# Mutations in a minibinder against flagellar FliJ

A lone phenylalanine sits among aliphatic and charged side chains at the helical site studied here on the flagellar protein FliJ from Pseudomonadota. All structures and binding outcomes were computed, and none was measured.

Target sequence: MASQTKKLGRIADVFHDLETVERVRVSDLTQEIASLRAAQDDIFRSLESPSPVNGLFTALLSSRVGRLERRIQQLSREHEIALKRYAEAAARGRSADRLLAEAKGEEARKREQAELEALLEFQEAVGAQGRGKSPRPS

Starting 64-residue binder: MNDEEEEIIIALAEIAKKFAPDLYEELKELIKEAKEKGDFSKFIRSEKLDKILDKIIKRMREKK

Co-folded model of the target and the binder:
């Protein structure tokens, strides 16, 4: 018999797995953004060096900084979405865990009551058997 | 049916749409029935839900 507890557990597992997927996504985006910012910083340091060479080199580096900034902004928007999805999955996992705990409590109480009733029936049967039997051959 | 149970059902629909879209319409029918009757327990005990969860879990593990 499939129990509600087993199904709720599977549902909770789905949300916890989703939380993990989103946590990995957040981590990956954080790392990529940091890498792009490091590349951007390297270019800024190159532009700060005294270099009388030419304006074309400066224009190329400035263009690359701009492209990096646009990519960083795009990834930052994706990162914000991933953070929201992560928080949602975590909250939904906690809700499923609470429903699971409630179902486990109900199952445990019902099982304990059934076991108590079975024990009392056995004790009554044993008591009745002991009162009703007295075979003494001689 | 309480707000927490409704949120769980809605969240499952969102996940099914992403990971098991071929079973999404079947899940929506189960959800509609559960909301109309206010019967979360019947939704949870459904054998159709078992199939949907199996596919969701399998596909989530395949995609990583």
């Amino acid at each position: 018999m499939a129990s509600q507890t087993k199904k709720l557990g599977r549902i909770a597992d789905v949300f916890h797995d989703l939380e993990t997927v989103e946590r990995v996504r957040v981590s990956d985006l954080t790392q990529e953004i940091a890498s792009l910012r490091a590349a951007q910083d390297d270019i800024f340091r190159s532009l700060e060096s005294p270099s009388p060479v030419n304006g074309l080199f400066t224009a190329l580096l400035s263009s690359r900084v701009g492209r990096l900034e646009r990519r960083i902004q795009q990834l930052s928007r994706e990162h914000e979405i991933a953070l929201k999805r992560y928080a949602e999955a975590a909250a939904r996992g906690r809700s499923a865990d609470r429903l699971l705990a409630e179902a486990k409590g109900e199952e445990a109480r019902k099982r304990e009551q059934a076991e108590l009733e079975a024990l009392l029936e056995f004790q009554e049967a044993v008591g009745a058997q002991g009162r009703g039997k007295s075979p003494r051959p001689s | 049916m309480n707000d927490e149970e409704e949120e769980i059902i809605i969240a499952l629909a969102e996940i099914a749409k992403k990971f098991a879209p071929d079973l999404y319409e079947e899940l929506k029918e189960l959800i509609k029935e559960a909301k109309e009757k206010g019967d979360f327990s019947k939704f949870i005990r459904s054998e159709k839900l078992d199939k949907i969860l199996d596919k969701i879990i399998k596909r989530m593990r395949e995609k990583k």

Binder helix 1 lay against target F15 and the stretch from R92 to L99. Helix 3 met target Q4, K7 and L8, and helix 4 ran from target K7 to L18. Each variant was compared with its parent sequence, the best design up to that point.

## E4R+I15K

In helix 1, binder E4 formed a salt bridge with target R98 and a hydrogen bond with S95, while I15 packed against target V14, F15 and L18. The predicted outcome for binding was a large decline. The variant had no reliable placement, possibly because one new positive charge faced an arginine and the other a hydrophobic patch.

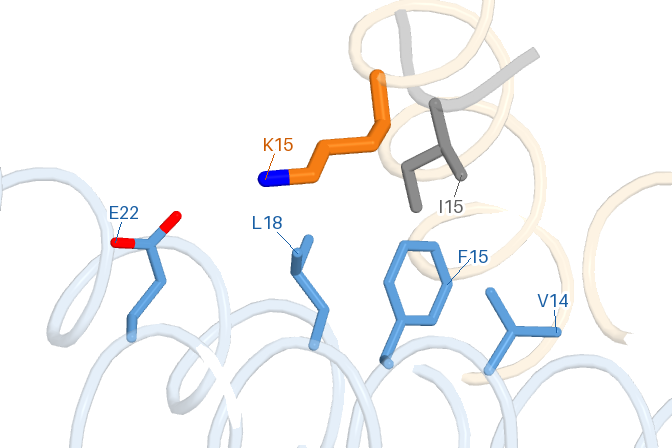
I15K, laid onto the parent's pose near target V14, F15, L18 and E22, with the old side chain gray, the new one orange and target residues blue. In every panel, a dashed line is a polar contact in that particular model; the text follows the consensus of the predictions, so the two can differ.

## I8W+F40I+S41N+I56M

Binder I8 contacted target F15, S95, A96 and L99, and F40 touched target L8 and L99. S41 hydrogen-bonded to target Q4, and I56 rested on target V14. The modeled mutations appeared to impair binding severely. No dependable complex emerged; tryptophan may have overfilled the space at position 8, though it was not tested alone.

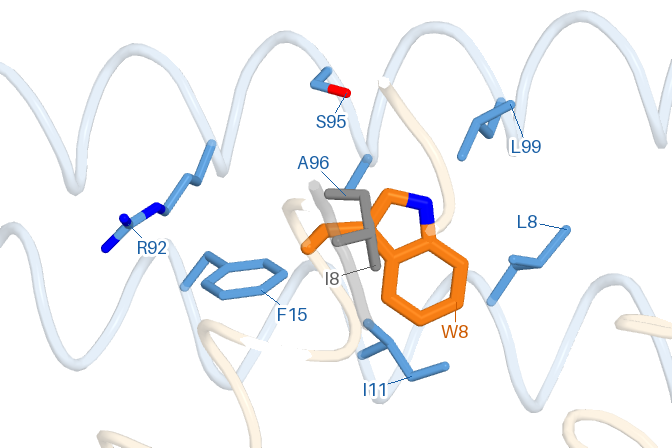
I8W amid target F15, S95, A96 and L99.

## E4D+I44Q+S46W+D54W

Binder E4 paired with target R98, and D54 with target R10. I44 packed against target Q4, K7 and L8, and the backbones of I44 and S46 hydrogen-bonded to K7. The predicted interaction suffered greatly. The binding mode became uncertain, leaving the lost hydrophobic side chain at 44 as one possible cause among several.

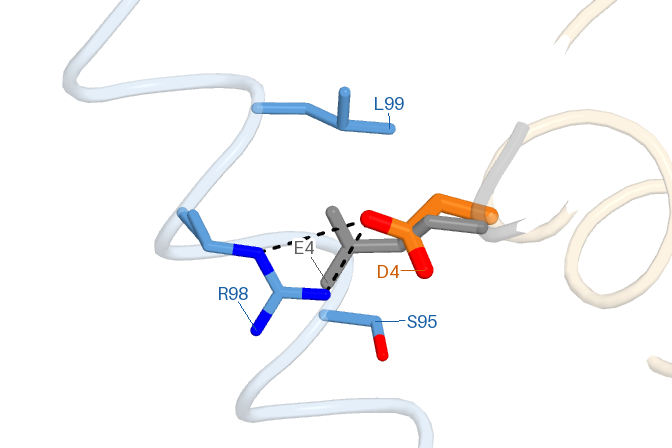
E4D beside target S95, R98 and L99.

## A11V

Binder A11 in helix 1 sat against target F15 and R92. The expected result was a decline in binding. The variant could not be placed with confidence, suggesting that this spot had little room for a branched side chain.

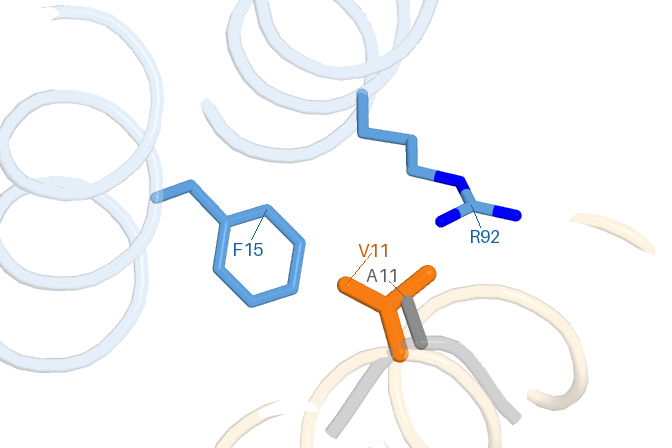
A11V beside target F15 and R92.

## K18R

Binder K18 in helix 1 lay near the similarly charged target R85. In the model, the mutation appeared to enhance binding greatly. R18 remained near R85 but formed a salt bridge with target E22, probably helped by arginine's longer reach and broad guanidinium group. Binder L49 and L53 also gained packing on target K7, while R45 lost its backbone bond to that lysine. K18R was carried forward.

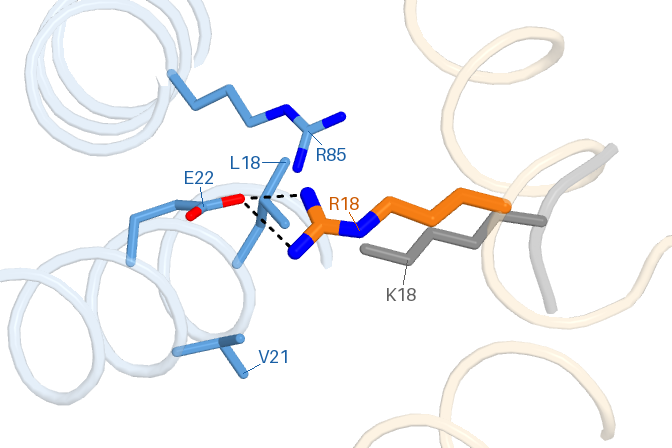
K18R near target L18, V21, E22 and R85.

## I44L+I57L

Binder I44 in helix 3 contacted target Q4, K7 and L8, and I57 in helix 4 touched target V14. The computed interaction benefited. L44 kept the same partners and L57 additionally reached target D13 and D17, although binder E14 lost its salt bridge with target R92. Leucine's different branching may have fitted better at either position. Both mutations entered the parent sequence.

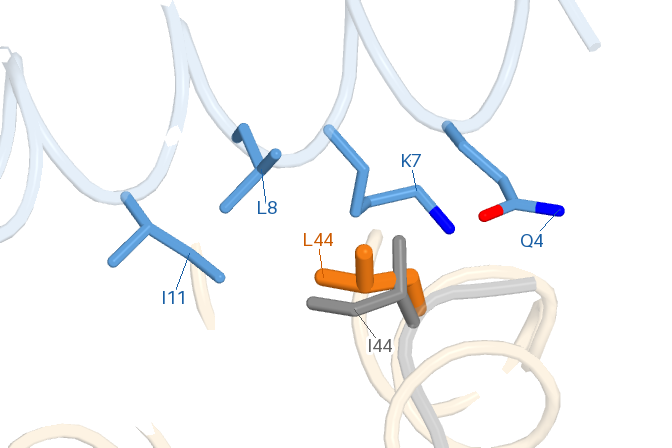
I44L beside target Q4, K7, L8 and I11.

## A13L

Binder A13 in helix 1 made no lasting contact with the target. The predicted outcome was essentially no change. L13 made none either, so its added hydrophobic surface presumably had nothing to cover. The parent sequence was retained.

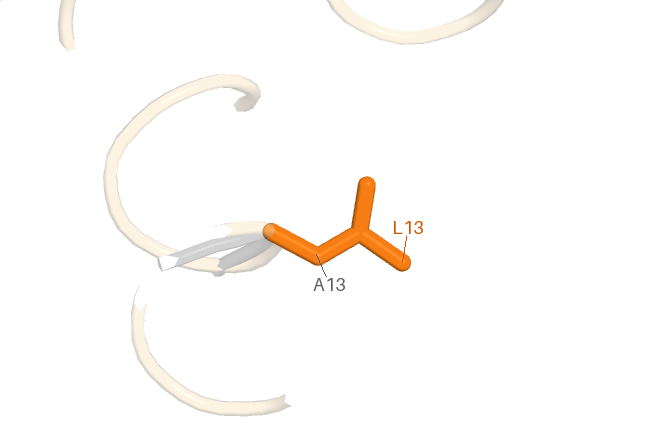
A13L, with no target residue close enough to be drawn.

## L12F+R45A+L49A+D54H

Binder L12 packed against target I11 and F15, and R45 grazed target Q4 and K7. L49 rested on target K7, and D54 paired with target R10. These mutations appeared to impair modeled binding sharply. F12 added target V14 and A45 made a backbone bond to K7, but A49 lost contact and H54 only brushed R10. Binder L44 also lost its packing on K7, and D50 its salt bridge there, so loosening around that lysine may have outweighed the gains.

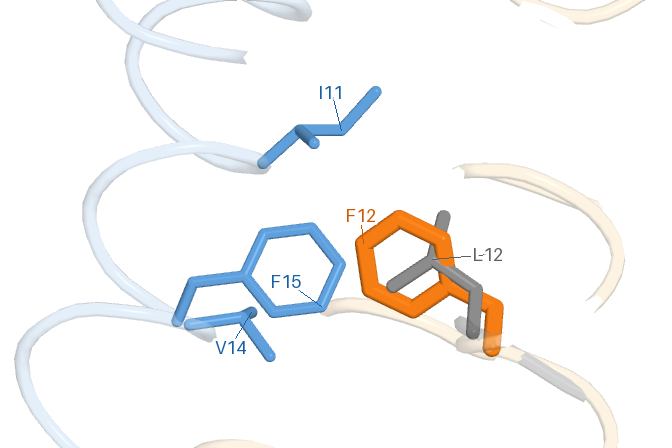
L12F against target I11, V14 and F15.

## E5R+E7M+R18N+R45S

Binder E5 touched target L99, E7 and R18 formed salt bridges with target R92 and E22, respectively, and R45 skimmed target Q4 and K7. The predicted interaction suffered. R5 still touched L99 and S45 grazed K7, but M7 and N18 had no steady partners. The loss of charge pairing was a plausible cause.

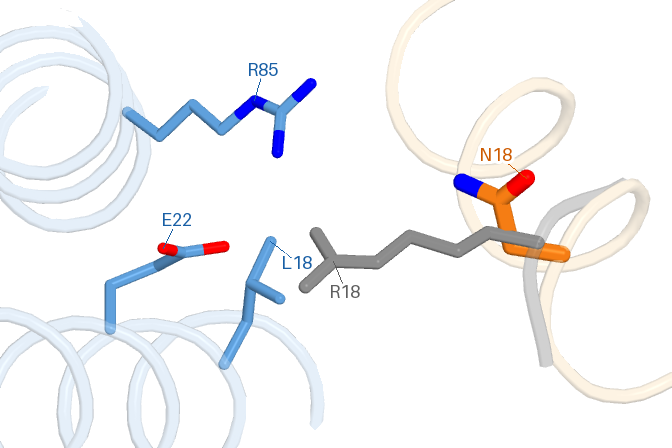
R18N near target L18, E22 and R85.

## E4N+I15A+F40Q+D50N

Binder E4 and D50 paired with target R98 and K7, respectively. I15 covered target V14, F15 and L18, and F40 spanned target L8 and L99. The computed outcome was a steep decline in binding. N4 kept only a contact with L99, A15 and N50 scarcely reached the target, and Q40 disengaged. Salt bridges and hydrophobic packing disappeared together, and either loss could have contributed.

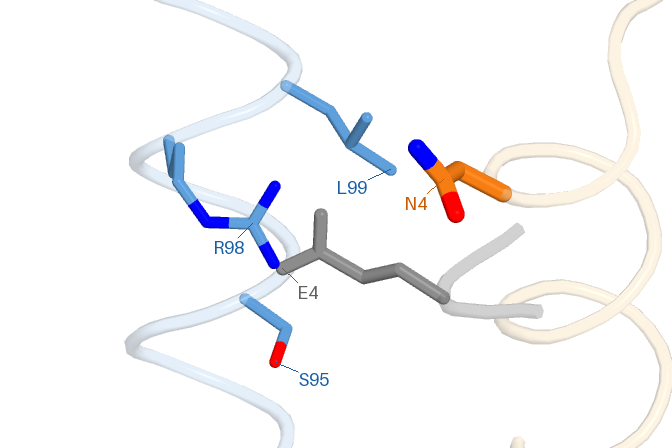
E4N beside target S95, R98 and L99.

## D54W

Binder D54 in helix 4 formed a salt bridge with target R10. The mutation appeared to leave predicted binding about the same, and it was not kept. W54 had no stable contact, which implied that the bridge was dispensable and that D54W alone was unlikely to explain the earlier decline of the variant containing it.

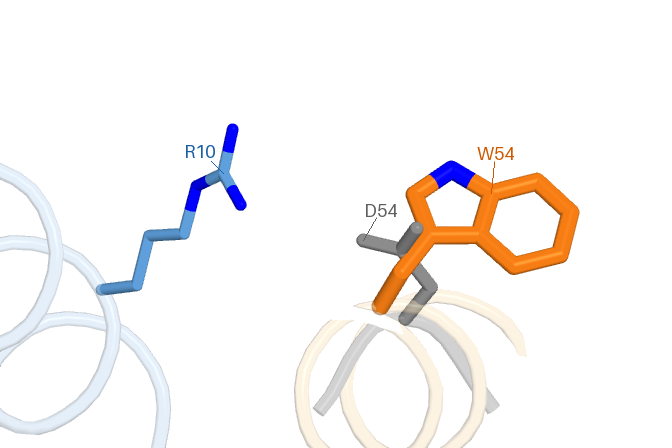
D54W near target R10.

## L44R

Binder L44 packed against target Q4, K7 and L8. The modeled interaction suffered heavily. R44 kept the backbone bond to K7 but packed only on Q4, and binder F40 lost target L8 and L99. A positive charge beside a lysine and a leucine probably disrupted this hydrophobic cluster.

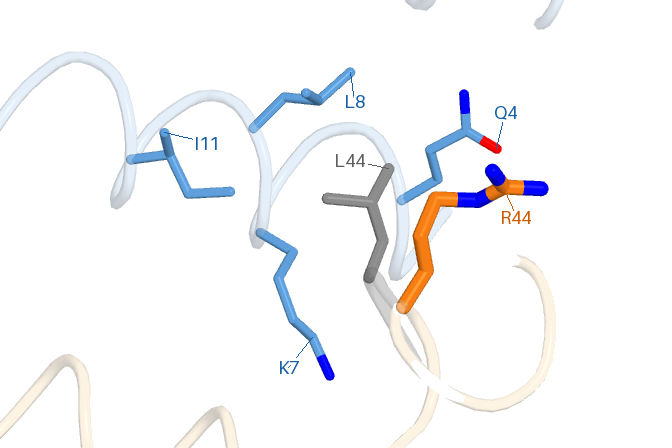
L44R beside target Q4, K7, L8 and I11.

## I10F+I31V+M60I+K64M

Binder M60 in helix 4 touched target V14, D17 and L18, whereas I10, I31 and the terminal K64 had no consistent target contacts. The predicted outcome was an improvement. F10 and V31 stayed off the interface, I60 kept D17 and L18, and M64 packed on target D17 and T20. Binder E14 also regained its bridge to target R92. The extended packing may have helped, although no mutation was isolated. All four were carried forward.

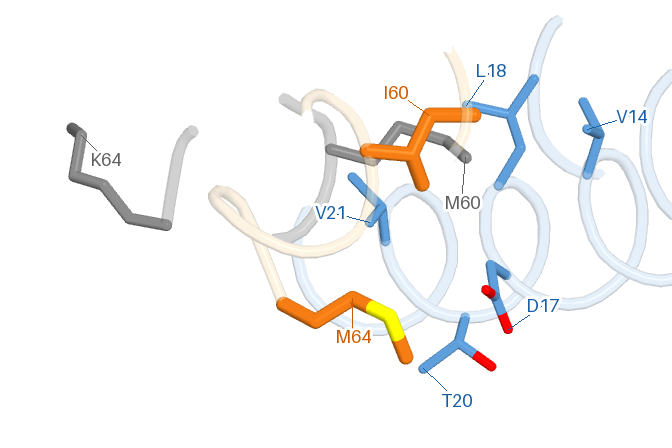
M60I+K64M along target V14, D17, L18, T20 and V21.

## L12W+S46G

Binder L12 contacted target I11 and F15, and the backbone of loop residue S46 bonded to target K7. The pair appeared to impair computed binding severely. G46 preserved that bond, but W12 exchanged F15 for V14, and binder L44 and D50 stopped packing on K7. As with L12F, an aromatic ring may have been too bulky, though glycine could also have loosened the loop.

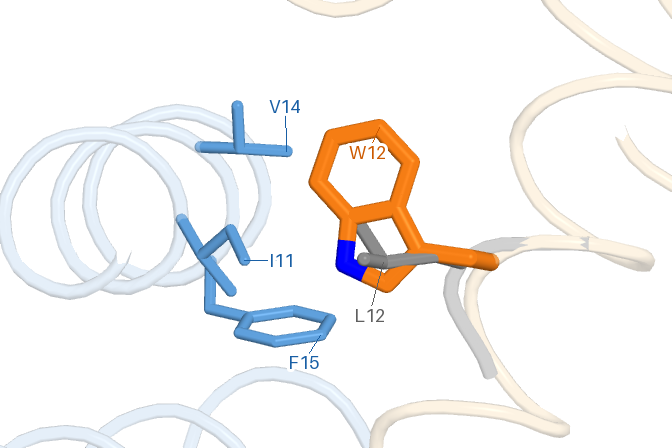
L12W against target I11, V14 and F15.

## E4D+L44F+I56L+R61K

Binder E4 engaged target S95, R98 and L99, and L44 packed on target Q4, K7 and L8. I56 touched target V14, and R61 paired with target D17. The predicted interaction suffered. D4 and K61 kept their salt bridges and F44 its partners, but D4 lost S95 and L56 only grazed V14. Binder F40 and S41 lost their target contacts, perhaps displaced by the larger F44.

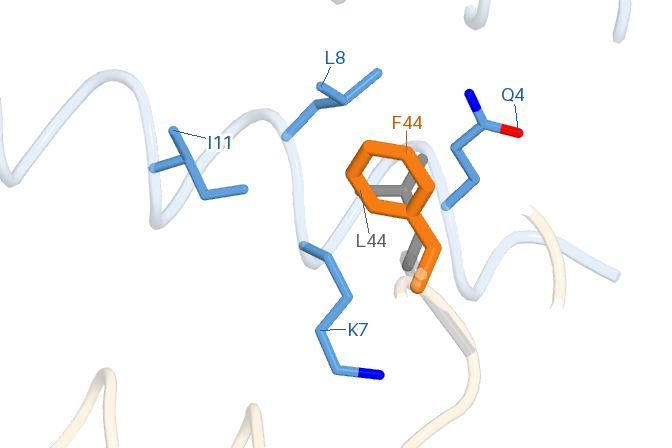
L44F beside target Q4, K7, L8 and I11.

## D3K+L57I+K63E+M64L

Binder D3 lay off the interface, L57 touched target D13 and V14, K63 brushed target V21, and M64 met target D17 and T20. The expected outcome was little change in binding. K3 stayed unengaged, I57 kept only V14, E63 packed on V21, and L64 contacted T20 and V21. These small exchanges may have balanced out, and the parent sequence stood.

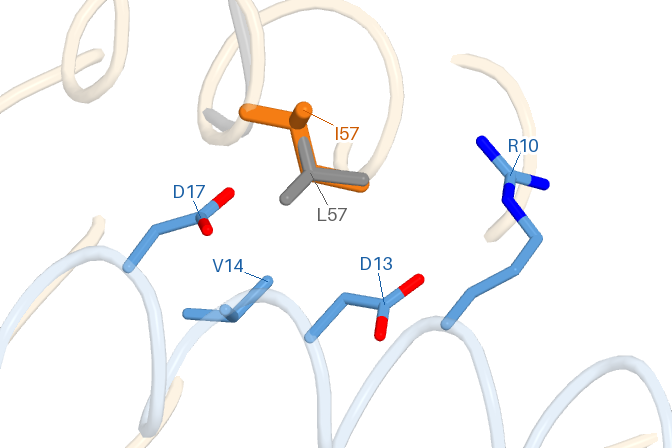
L57I near target R10, D13, V14 and D17.

## E5I+E14D+F40W+L44Q

Binder E5 touched target L99, and E14 paired with target R92. F40 packed on target L8 and L99, and L44 on target Q4, K7 and L8. The modeled mutations appeared to impair binding greatly. I5 kept L99, but D14 and W40 lost contact, and Q44 packed only on Q4. The pattern resembled L44R, again suggesting a need for hydrophobic packing at L8.

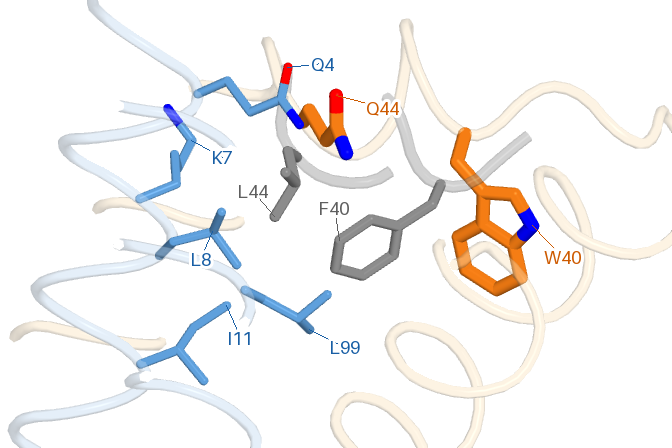
L44Q+F40W near target Q4, K7, L8, I11 and L99.

## What the predictions favored

The best design carried I10F+K18R+I31V+I44L+I57L+M60I+K64M. Its interface was confidently modeled, and its predicted binding was far better than that of the starting binder.

Final sequence: MNDEEEEIIFALAEIAKRFAPDLYEELKELVKEAKEKGDFSKFLRSEKLDKILDKILKRIREKM

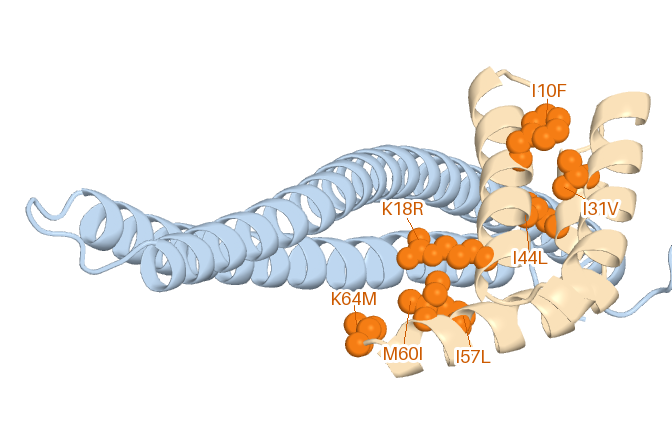
The final complex, with the target pale blue, the binder pale orange and side chains that differ from the start as orange spheres.

The predictions favored a closely fitted hydrophobic core, with binder I8, A11, L12 and I15 around target F15, and F40 and L44 over target L8. Single mutations supported a small side chain at 11, leucine over arginine at 44, and arginine at 18 to reach target E22.

Combined mutations gave weaker support for keeping E4, E14 and D50 opposite target R98, R92 and K7, and for nonpolar packing by binder residues 56, 57, 60 and 64 along the target helix. Binder positions 13 and 54 tolerated the larger side chains tried. The changes to avoid were added bulk at 11, positive charge at 44 and, less certainly, aromatic rings at 8, 12 or 44, polar residues at 15, 40 or 44, and other replacements of I15 or F40.